The target is a helix-turn-helix domain-containing protein from Eubacteriales.

Target sequence: MNKYTPPDFETIQKANAGDFAAMQKLLAHYNAYIMFFATHNGVVNYVYAEEIKARLMKAVLKFDIDR

Starting nanobody sequence: EVQLVESGGGLVQPGGSLRLSCAASGRTISNYSMAWFRQAPGQEREFVAGIGSLIDLPLYADSVRGRFTNSRDNSKNTLYLQMNSLRAEDTAVYYCAAQGRLSPFPSIYPESYDYWGQGTLVTVSS

A model of the two together, with the target as the first chain:
């Protein structure tokens, strides 16, 4: 998995608007990156990985494009 | 445009603690993915900790996890790095960096960041 995390604002905007496919794409895009941060000394903390995923979904759905 | 100014570096004994601050001016930091990097002499800049623009969840390099705490105070427009249980290998110039675009997660690569502070020196020595 590429460790770079390029900006993907369009996918975030679509997921914020309720596009389910965009949310799935966003989660898939960041899954390996999330697992990288959830792994310590070669051991994956799956509870933490799921917490990160849940926070990403929650933040995307709650994002207020009203500035 | 945002300007970043680090402070809080200094000389500390092994096992000691320091708190670094990164004060931002010009624009609010709530829209930026922000990170701390460090650079020891003869080495490349190394990711230490970061917080993405959408997720207020700090993420850490393995070498500092459990010892450092990264936090962001949007009301003070300031990013903090609490460094505990410091070791000689933590000696470096510490930099605050910000991306100019919305990103859910911080990048571990320095080239992803548009804005940088001047750095603050942390020396861990007996």

Nothing here has been measured: every structure and outcome is a computed prediction.

## Threonines at 109 and 112

What does Y109T+S112T do in the binder's CDR3, where Y109 rests against target K3 and S112 only grazes target Y4?

Predicted affinity stays about the same, so the starting design remains the template, the best design so far and the basis for the next variant. T109 hardly reaches K3 and T112 has no stable contact, while binder D62 gains a hydrogen bond to the backbone of target N41. The ring at 109 seems dispensable here.

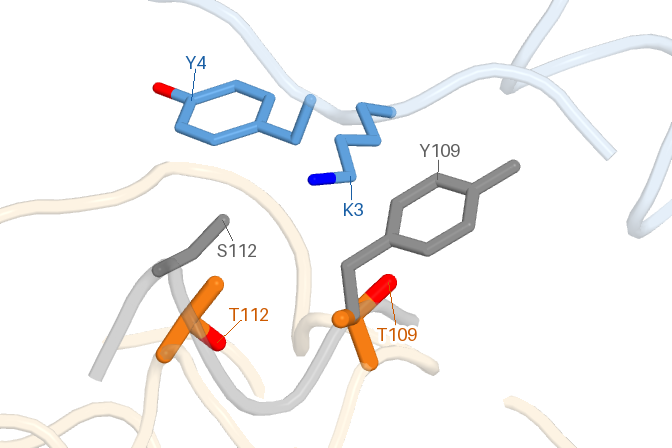
Y109T+S112T beside target K3 and Y4, with old side chains in gray, new ones in orange and target residues in blue. Each close-up shows one of several predicted models, with close polar atoms joined by dashes; some don't hold up in repeat predictions, and the text doesn't count them.

## Positions 108 and 111

Binder I108 lies against target F36 and F37, and binder E111 against target Y4. How does I108L+E111V fare?

The variant ranks about level with the template and is not kept. Its placement on the target is uncertain, so contacts cannot explain the result.

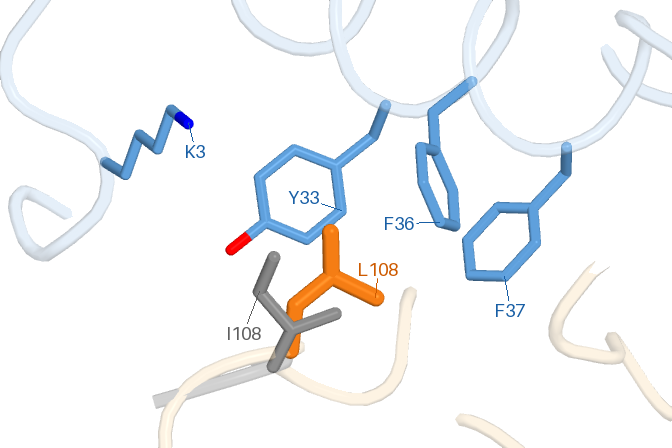
I108L with target K3, Y33, F36 and F37.

## Tryptophan at 102

What follows from L102W+S103T, given that binder L102 touches target F63 and binder S103 has no steady partner?

Predicted binding is little changed, and the template stays. The variant has no reliable pose to show whether the much larger tryptophan finds anything to grip.

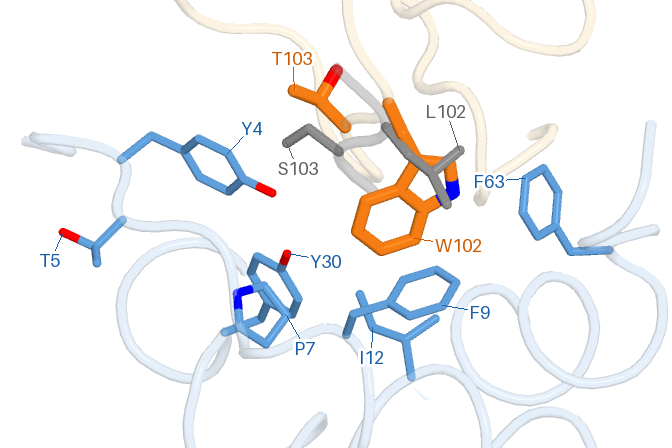
L102W+S103T among target Y4, F9, I12, Y30 and F63.

## Positions 104 and 108

Binder P104 sits against target Y30, and binder I108 against target F36 and F37. Does P104T+I108V make a difference?

Hardly any shows in the ranking, and neither replacement is carried forward. Threonine removes proline's backbone restraint and valine shortens a hydrophobic side chain, but their contacts cannot be modelled with confidence.

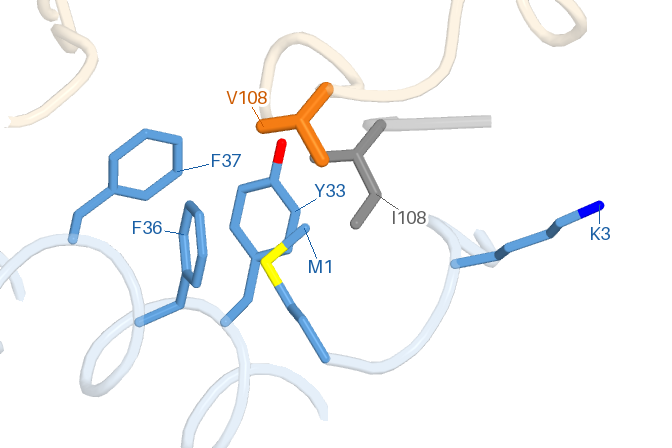
I108V near target Y33, F36 and F37.

## Isoleucine at 102

What happens when L102I moves the branch point of the binder side chain that meets target F63?

The variant is expected to bind about as well as the template, which is retained. I102 still meets F63, and binder D62 picks up a hydrogen bond to the backbone of target N41. Either isomer apparently serves for this contact.

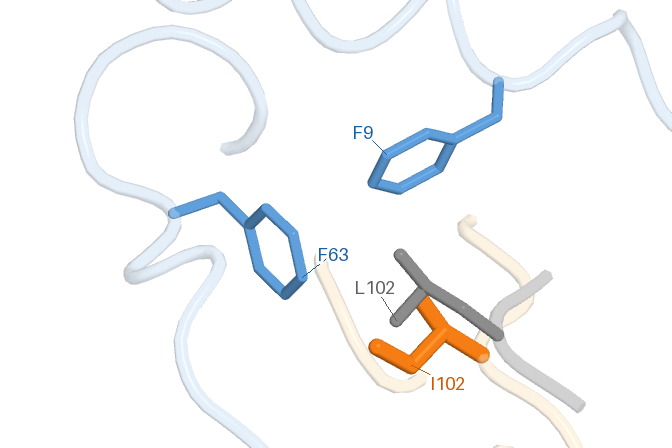
L102I next to target F9 and F63.

## Phenylalanine at 102

How does L102F+S103I compare with the template, whose L102 contacts target F63 and whose S103 holds no lasting contact?

It ranks about the same and is set aside, although the pose shifts. F102 nestles among target F9, I12, F63 and I65 and forms a backbone hydrogen bond to target Y30, while I103 reaches target Y4. Binder L57, L59 and R101 also find new partners, but binder I55 leaves target L56, binder L57 leaves target R55, and binder D62 loses its hydrogen bond to target H40. The gains and losses may simply cancel.

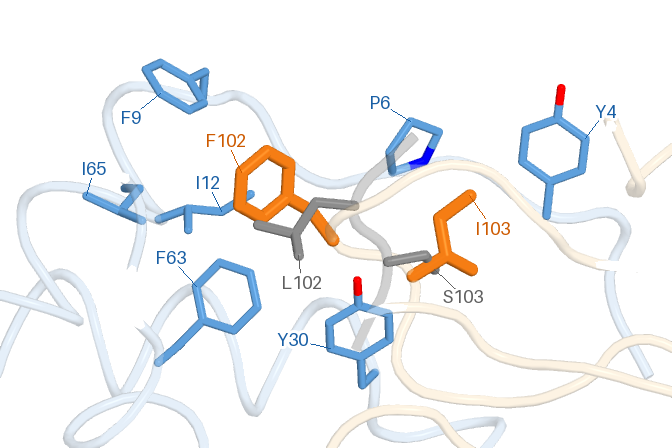
L102F+S103I with target Y4, F9, I12, Y30, F63 and I65.

## Arginine at 107

Binder S107 only brushes target Y33. What comes of S107R, with its long, positively charged side chain?

Predicted affinity holds roughly steady, and the template is unchanged. The modelled complex is too uncertain to say what the arginine touches.

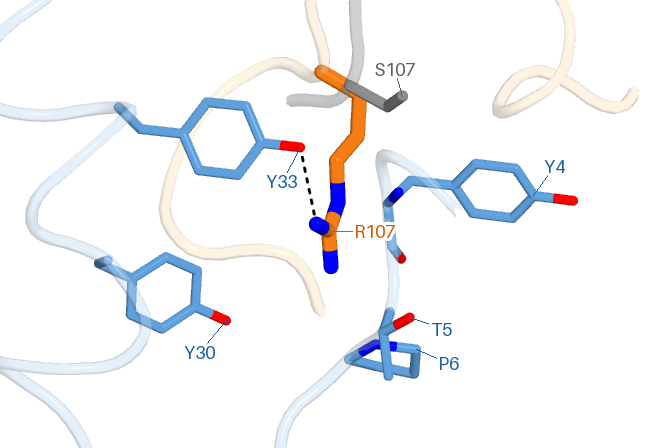
S107R near target Y4, Y30 and Y33.

## Aromatics at 56 and 105

What is the effect of D56Y+F105W, where binder D56 in CDR2 skims target R55 and binder F105 sits among target Y30, Y33, I34, I52 and L56?

Predicted affinity falls, and the variant is dropped. No dependable pose emerges. Tryptophan may be too bulky for the hydrophobic site between the target's helices, though the tyrosine at 56 could also be responsible.

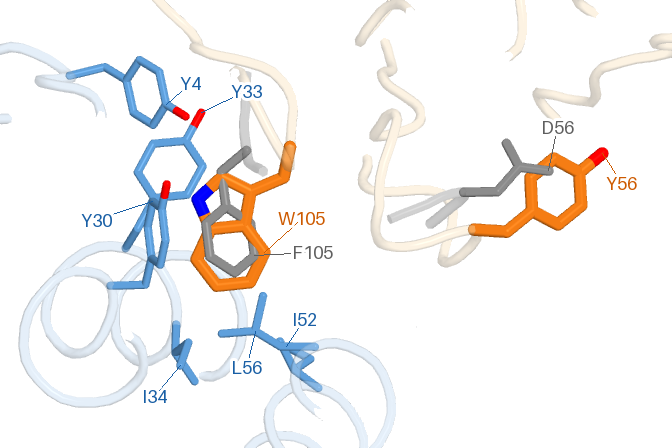
D56Y+F105W with target Y30, Y33, I34, I52 and L56.

## Positions 59 and 109

Binder L59 in CDR2 leans on target F37, and binder Y109 on target K3. Where does L59W+Y109Q rank?

It ranks lower than the template and is discarded. Its binding geometry is unresolved. Since an earlier variant loses Y109 at no evident cost, crowding by tryptophan near F37 is a plausible cause, but the pair does not isolate it.

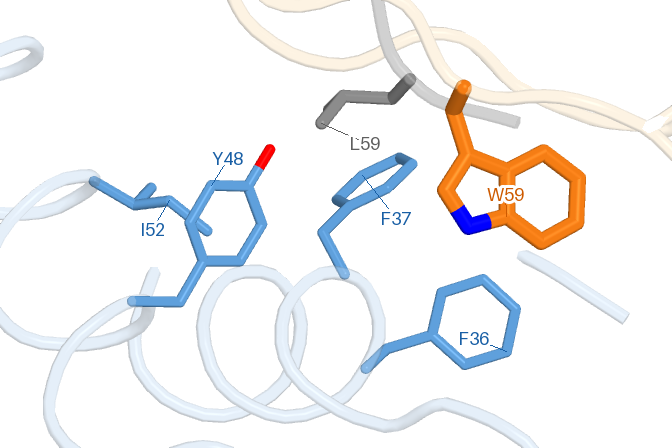
L59W beside target F36, F37, Y48 and I52.

## Glycine at 102

What if L102G removes the binder side chain that touches target F63?

The ranking barely moves, and the template keeps its leucine. There is no trustworthy pose to interpret, but with glycine faring much like the larger residues tried here, the leucine probably contributes little.

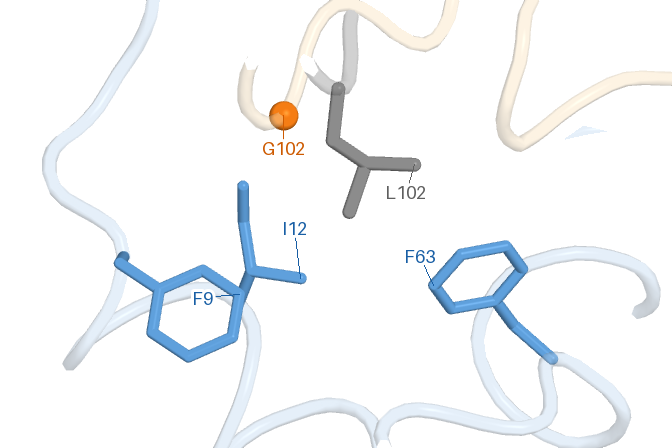
L102G opposite target F9, I12 and F63.

## Leucine at 107

How does the binder respond to S107L, a hydrophobic replacement for the serine that just reaches target Y33?

Predicted affinity rises, and this variant becomes the template. L107 lies against both Y4 and Y33 of the target. Binder S103 now meets target Y4, binder D62 bonds to the backbone of target N41, and binder P106 trades its backbone hydrogen bond to Y33 for contact with target F37. Leucine likely fills a space between the tyrosine rings that serine is too small for and charged arginine suits less well.

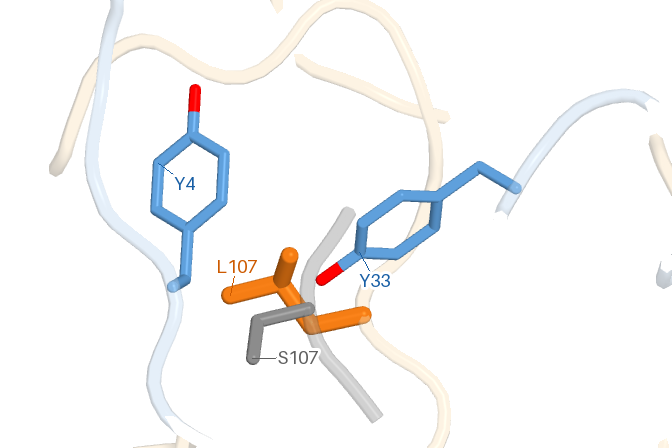
S107L with target Y4 and Y33.

## Polar residues in CDR2

In the new template, binder L54 touches target F63, and binder I55 lies along target R55, L56 and A59. What does L54T+I55E do?

The variant is expected to be a weaker binder and is not adopted. Glutamate might in principle pair with R55, but no firm pose supports that. Loss of hydrophobic contact at one or both positions is a likely explanation.

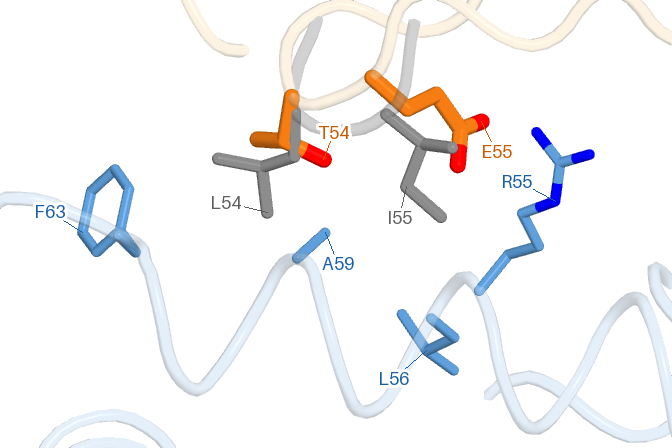
L54T+I55E laid onto the template's pose, with target R55, L56, A59 and F63.

## Positions 108 and 112

What about I108L+S112D, when binder I108 contacts target F36 and F37 and binder S112 has no consistent partner?

This pair is predicted to bind better, and both replacements join L107 in the template. L108 keeps both phenylalanines and adds target Y33, while D112 rests on target Y4 and hydrogen-bonds to its backbone. Binder framework residue F47 also gains target F36. A closer fit to the aromatic patch, the new hydrogen bond, or both could be responsible. I108L brings no gain in its earlier pairing with E111V, but that different background cannot settle the matter.

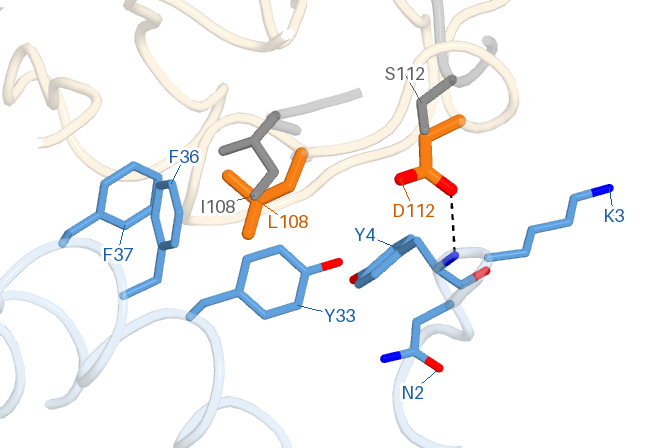
I108L+S112D with target K3, Y4, Y33, F36 and F37.

## Serine at 105

Binder F105 is surrounded by target Y30, Y33, I34, I52 and L56. How does F105S turn out?

Predicted affinity decreases sharply, so the template keeps its phenylalanine. The variant cannot be placed reliably on the target. A small polar serine would leave the hydrophobic site unfilled, and this single replacement points to F105 as a main anchor.

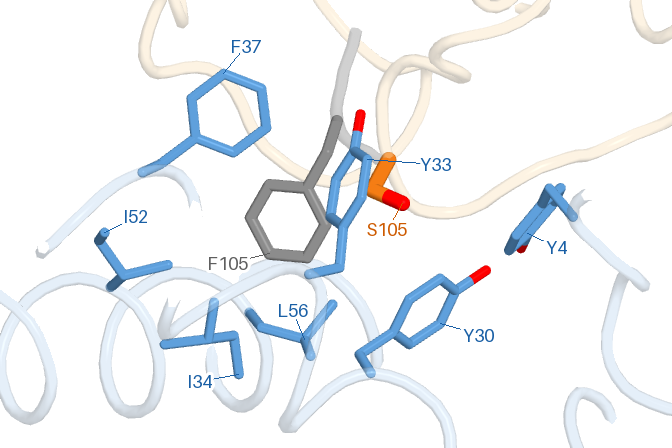
F105S amid target Y30, Y33, I34, F37, I52 and L56.

## Positions 59 and 106

Binder L59 and P106 both press against target F37. What results from L59F+P106R?

The variant ranks far lower and is rejected. With its pose in doubt, the cause is a matter of inference: phenylalanine may crowd F37, as suspected for tryptophan at 59, or arginine may loosen the loop and bring charge onto a nonpolar surface.

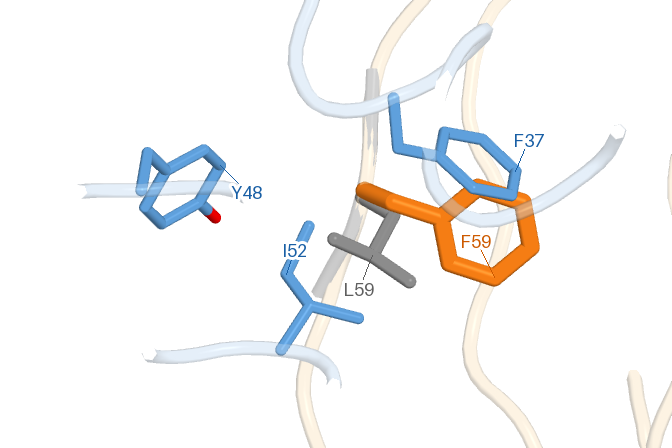
L59F laid onto the template's pose, near target F37, Y48 and I52.

## Tryptophan at 112

What does D112W change, given that the binder's aspartate touches target Y4 and hydrogen-bonds to its backbone?

Predicted affinity falls steeply, and D112 stays. Tryptophan preserves both interactions and even reaches target P6. Elsewhere, however, binder F47 loses target F36, binder F105 loses target I34, and binder P106 gives up target F37 while regaining its backbone bond to target Y33. The bulky ring may disturb the central packing, and losing a negative charge near target K3 may also matter.

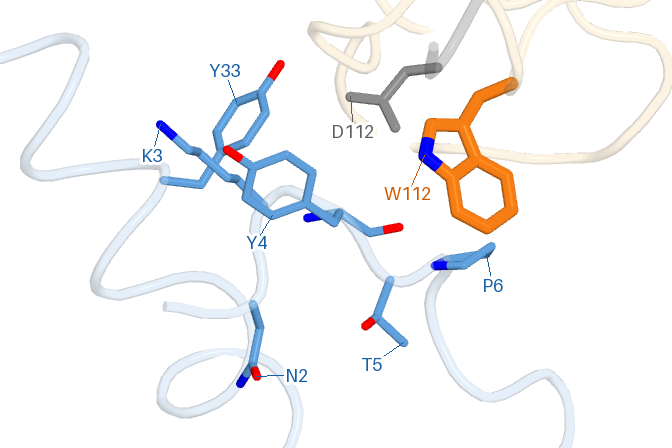
D112W beside target N2, K3, Y4, T5 and P6.

## Serine at 107

Binder L107 contacts target Y4 and Y33. What happens when L107S restores the starting residue, with L108 and D112 in place?

The variant is predicted to bind far worse, so leucine remains. S107 makes only glancing contact with Y33. Binder F47, P106 and L108 lose target F36, F37 and Y33 respectively, although binder R101 gains target Y4 and binder F105 gains F37. Leucine thus appears to support its neighbours' packing as well as supplying its own.

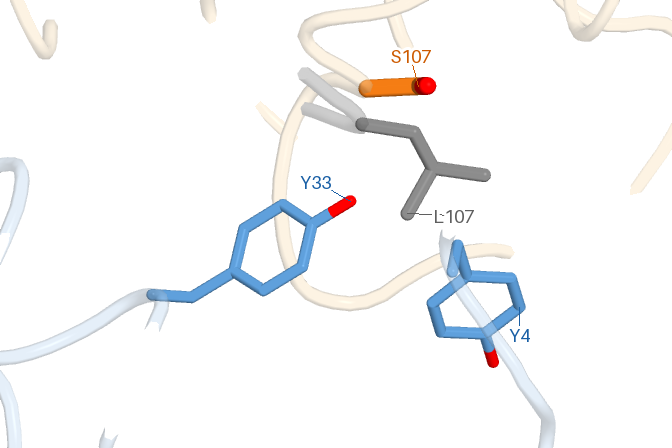
L107S with target Y4 and Y33.

## Positions 106 and 108

How does P106L+L108I fare, where binder P106 meets target F37 and binder L108 spans target Y33, F36 and F37?

A much weaker binder is expected, and the template stands. L106 makes a backbone hydrogen bond to Y33 in place of the F37 contact, and I108 no longer reaches Y33. Binder P104 slides from target Y30 and L56 to A59 and V60, and binder R65 loses a hydrogen bond to target H40. Proline may hold the loop in shape, though its role cannot be separated from the change at 108.

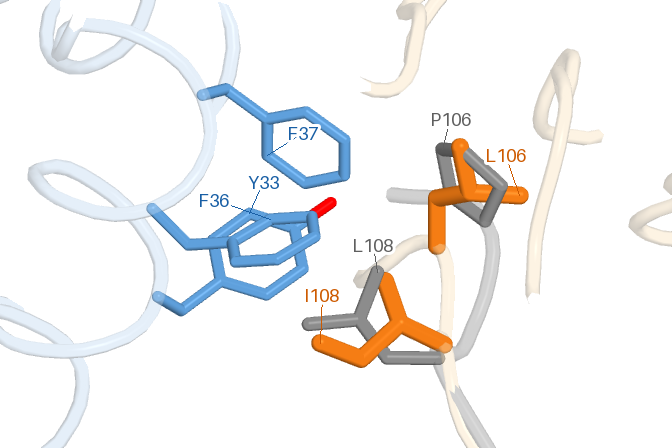
P106L+L108I near target Y33, F36 and F37, with the old binder laid onto the new pose.

## Positions 99 and 102

Binder Q99 has no stable contact with the target, while binder L102 touches target F63. What does Q99V+L102R bring?

Predicted affinity increases, and the variant becomes the template. V99 likewise has no steady partner, and R102 keeps the F63 contact while sitting close to target R67, a like charge. Binder I55 gains contact with target A59, and binder R101 with target Y4. These contacts do not clearly explain the gain. An effect on the shape of CDR3 is possible, and neither replacement can take the credit alone.

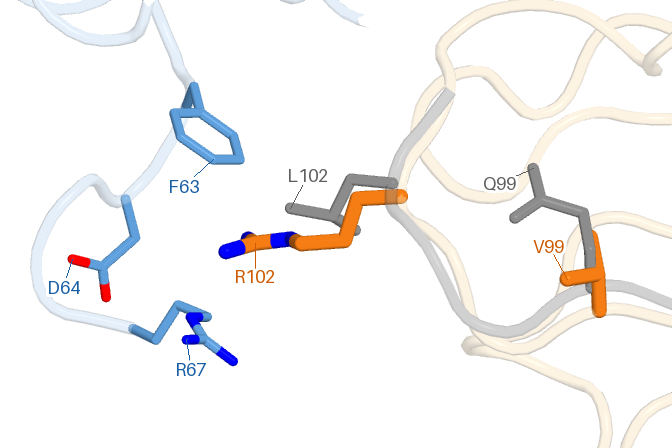
Q99V+L102R with target F63, D64 and R67.

## The resulting design

The best design overall carries Q99V+L102R+S107L+I108L+S112D. It ranks far higher than the starting nanobody, and its interface is modelled with confidence.

Final sequence: EVQLVESGGGLVQPGGSLRLSCAASGRTISNYSMAWFRQAPGQEREFVAGIGSLIDLPLYADSVRGRFTNSRDNSKNTLYLQMNSLRAEDTAVYYCAAVGRRSPFPLLYPEDYDYWGQGTLVTVSS

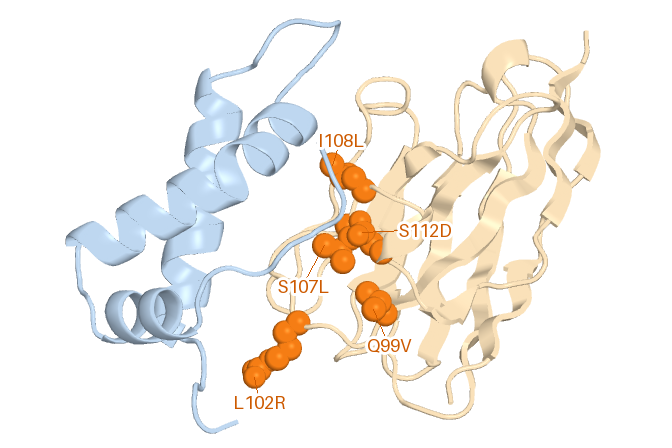
The whole final complex, with the target in pale blue, the binder in pale orange and the side chains that differ from the start as orange spheres.

## What does this target want from a binder?

The predictions favor a hydrophobic CDR3 stretch fitted to the target's aromatic, largely helical surface. Phenylalanine at binder 105 anchors it among target Y30, Y33, I34, F37, I52 and L56. Leucine at binder 107, against target Y4, is the best-supported gain, since it is tested alone in both directions. Proline at 106 and leucine at 108 cover target F37 and its surroundings, though the evidence for them comes only from paired replacements.

Around that core, the predictions favor aspartate at binder 112, bonded to the backbone of target Y4, and medium-sized aliphatic side chains at 54, 55 and 59 in CDR2. Binder framework residues also take part, although no variant tests them: F47 lies on target F36 and F37, D62 bonds to the backbone of target N41 and G42, and R65 to that of F37. Binder position 102 tolerates many side chains, and arginine there is favored in combination with valine at 99.

The clearest things to avoid are serine at binder 105 or 107 and tryptophan at 112. Paired replacements also caution against tryptophan at 105, aromatics at 59, polar residues at 54 and 55, and loss of the proline at 106. Extra contacts at the rim are not expected to strengthen binding when they come at the expense of the central packing.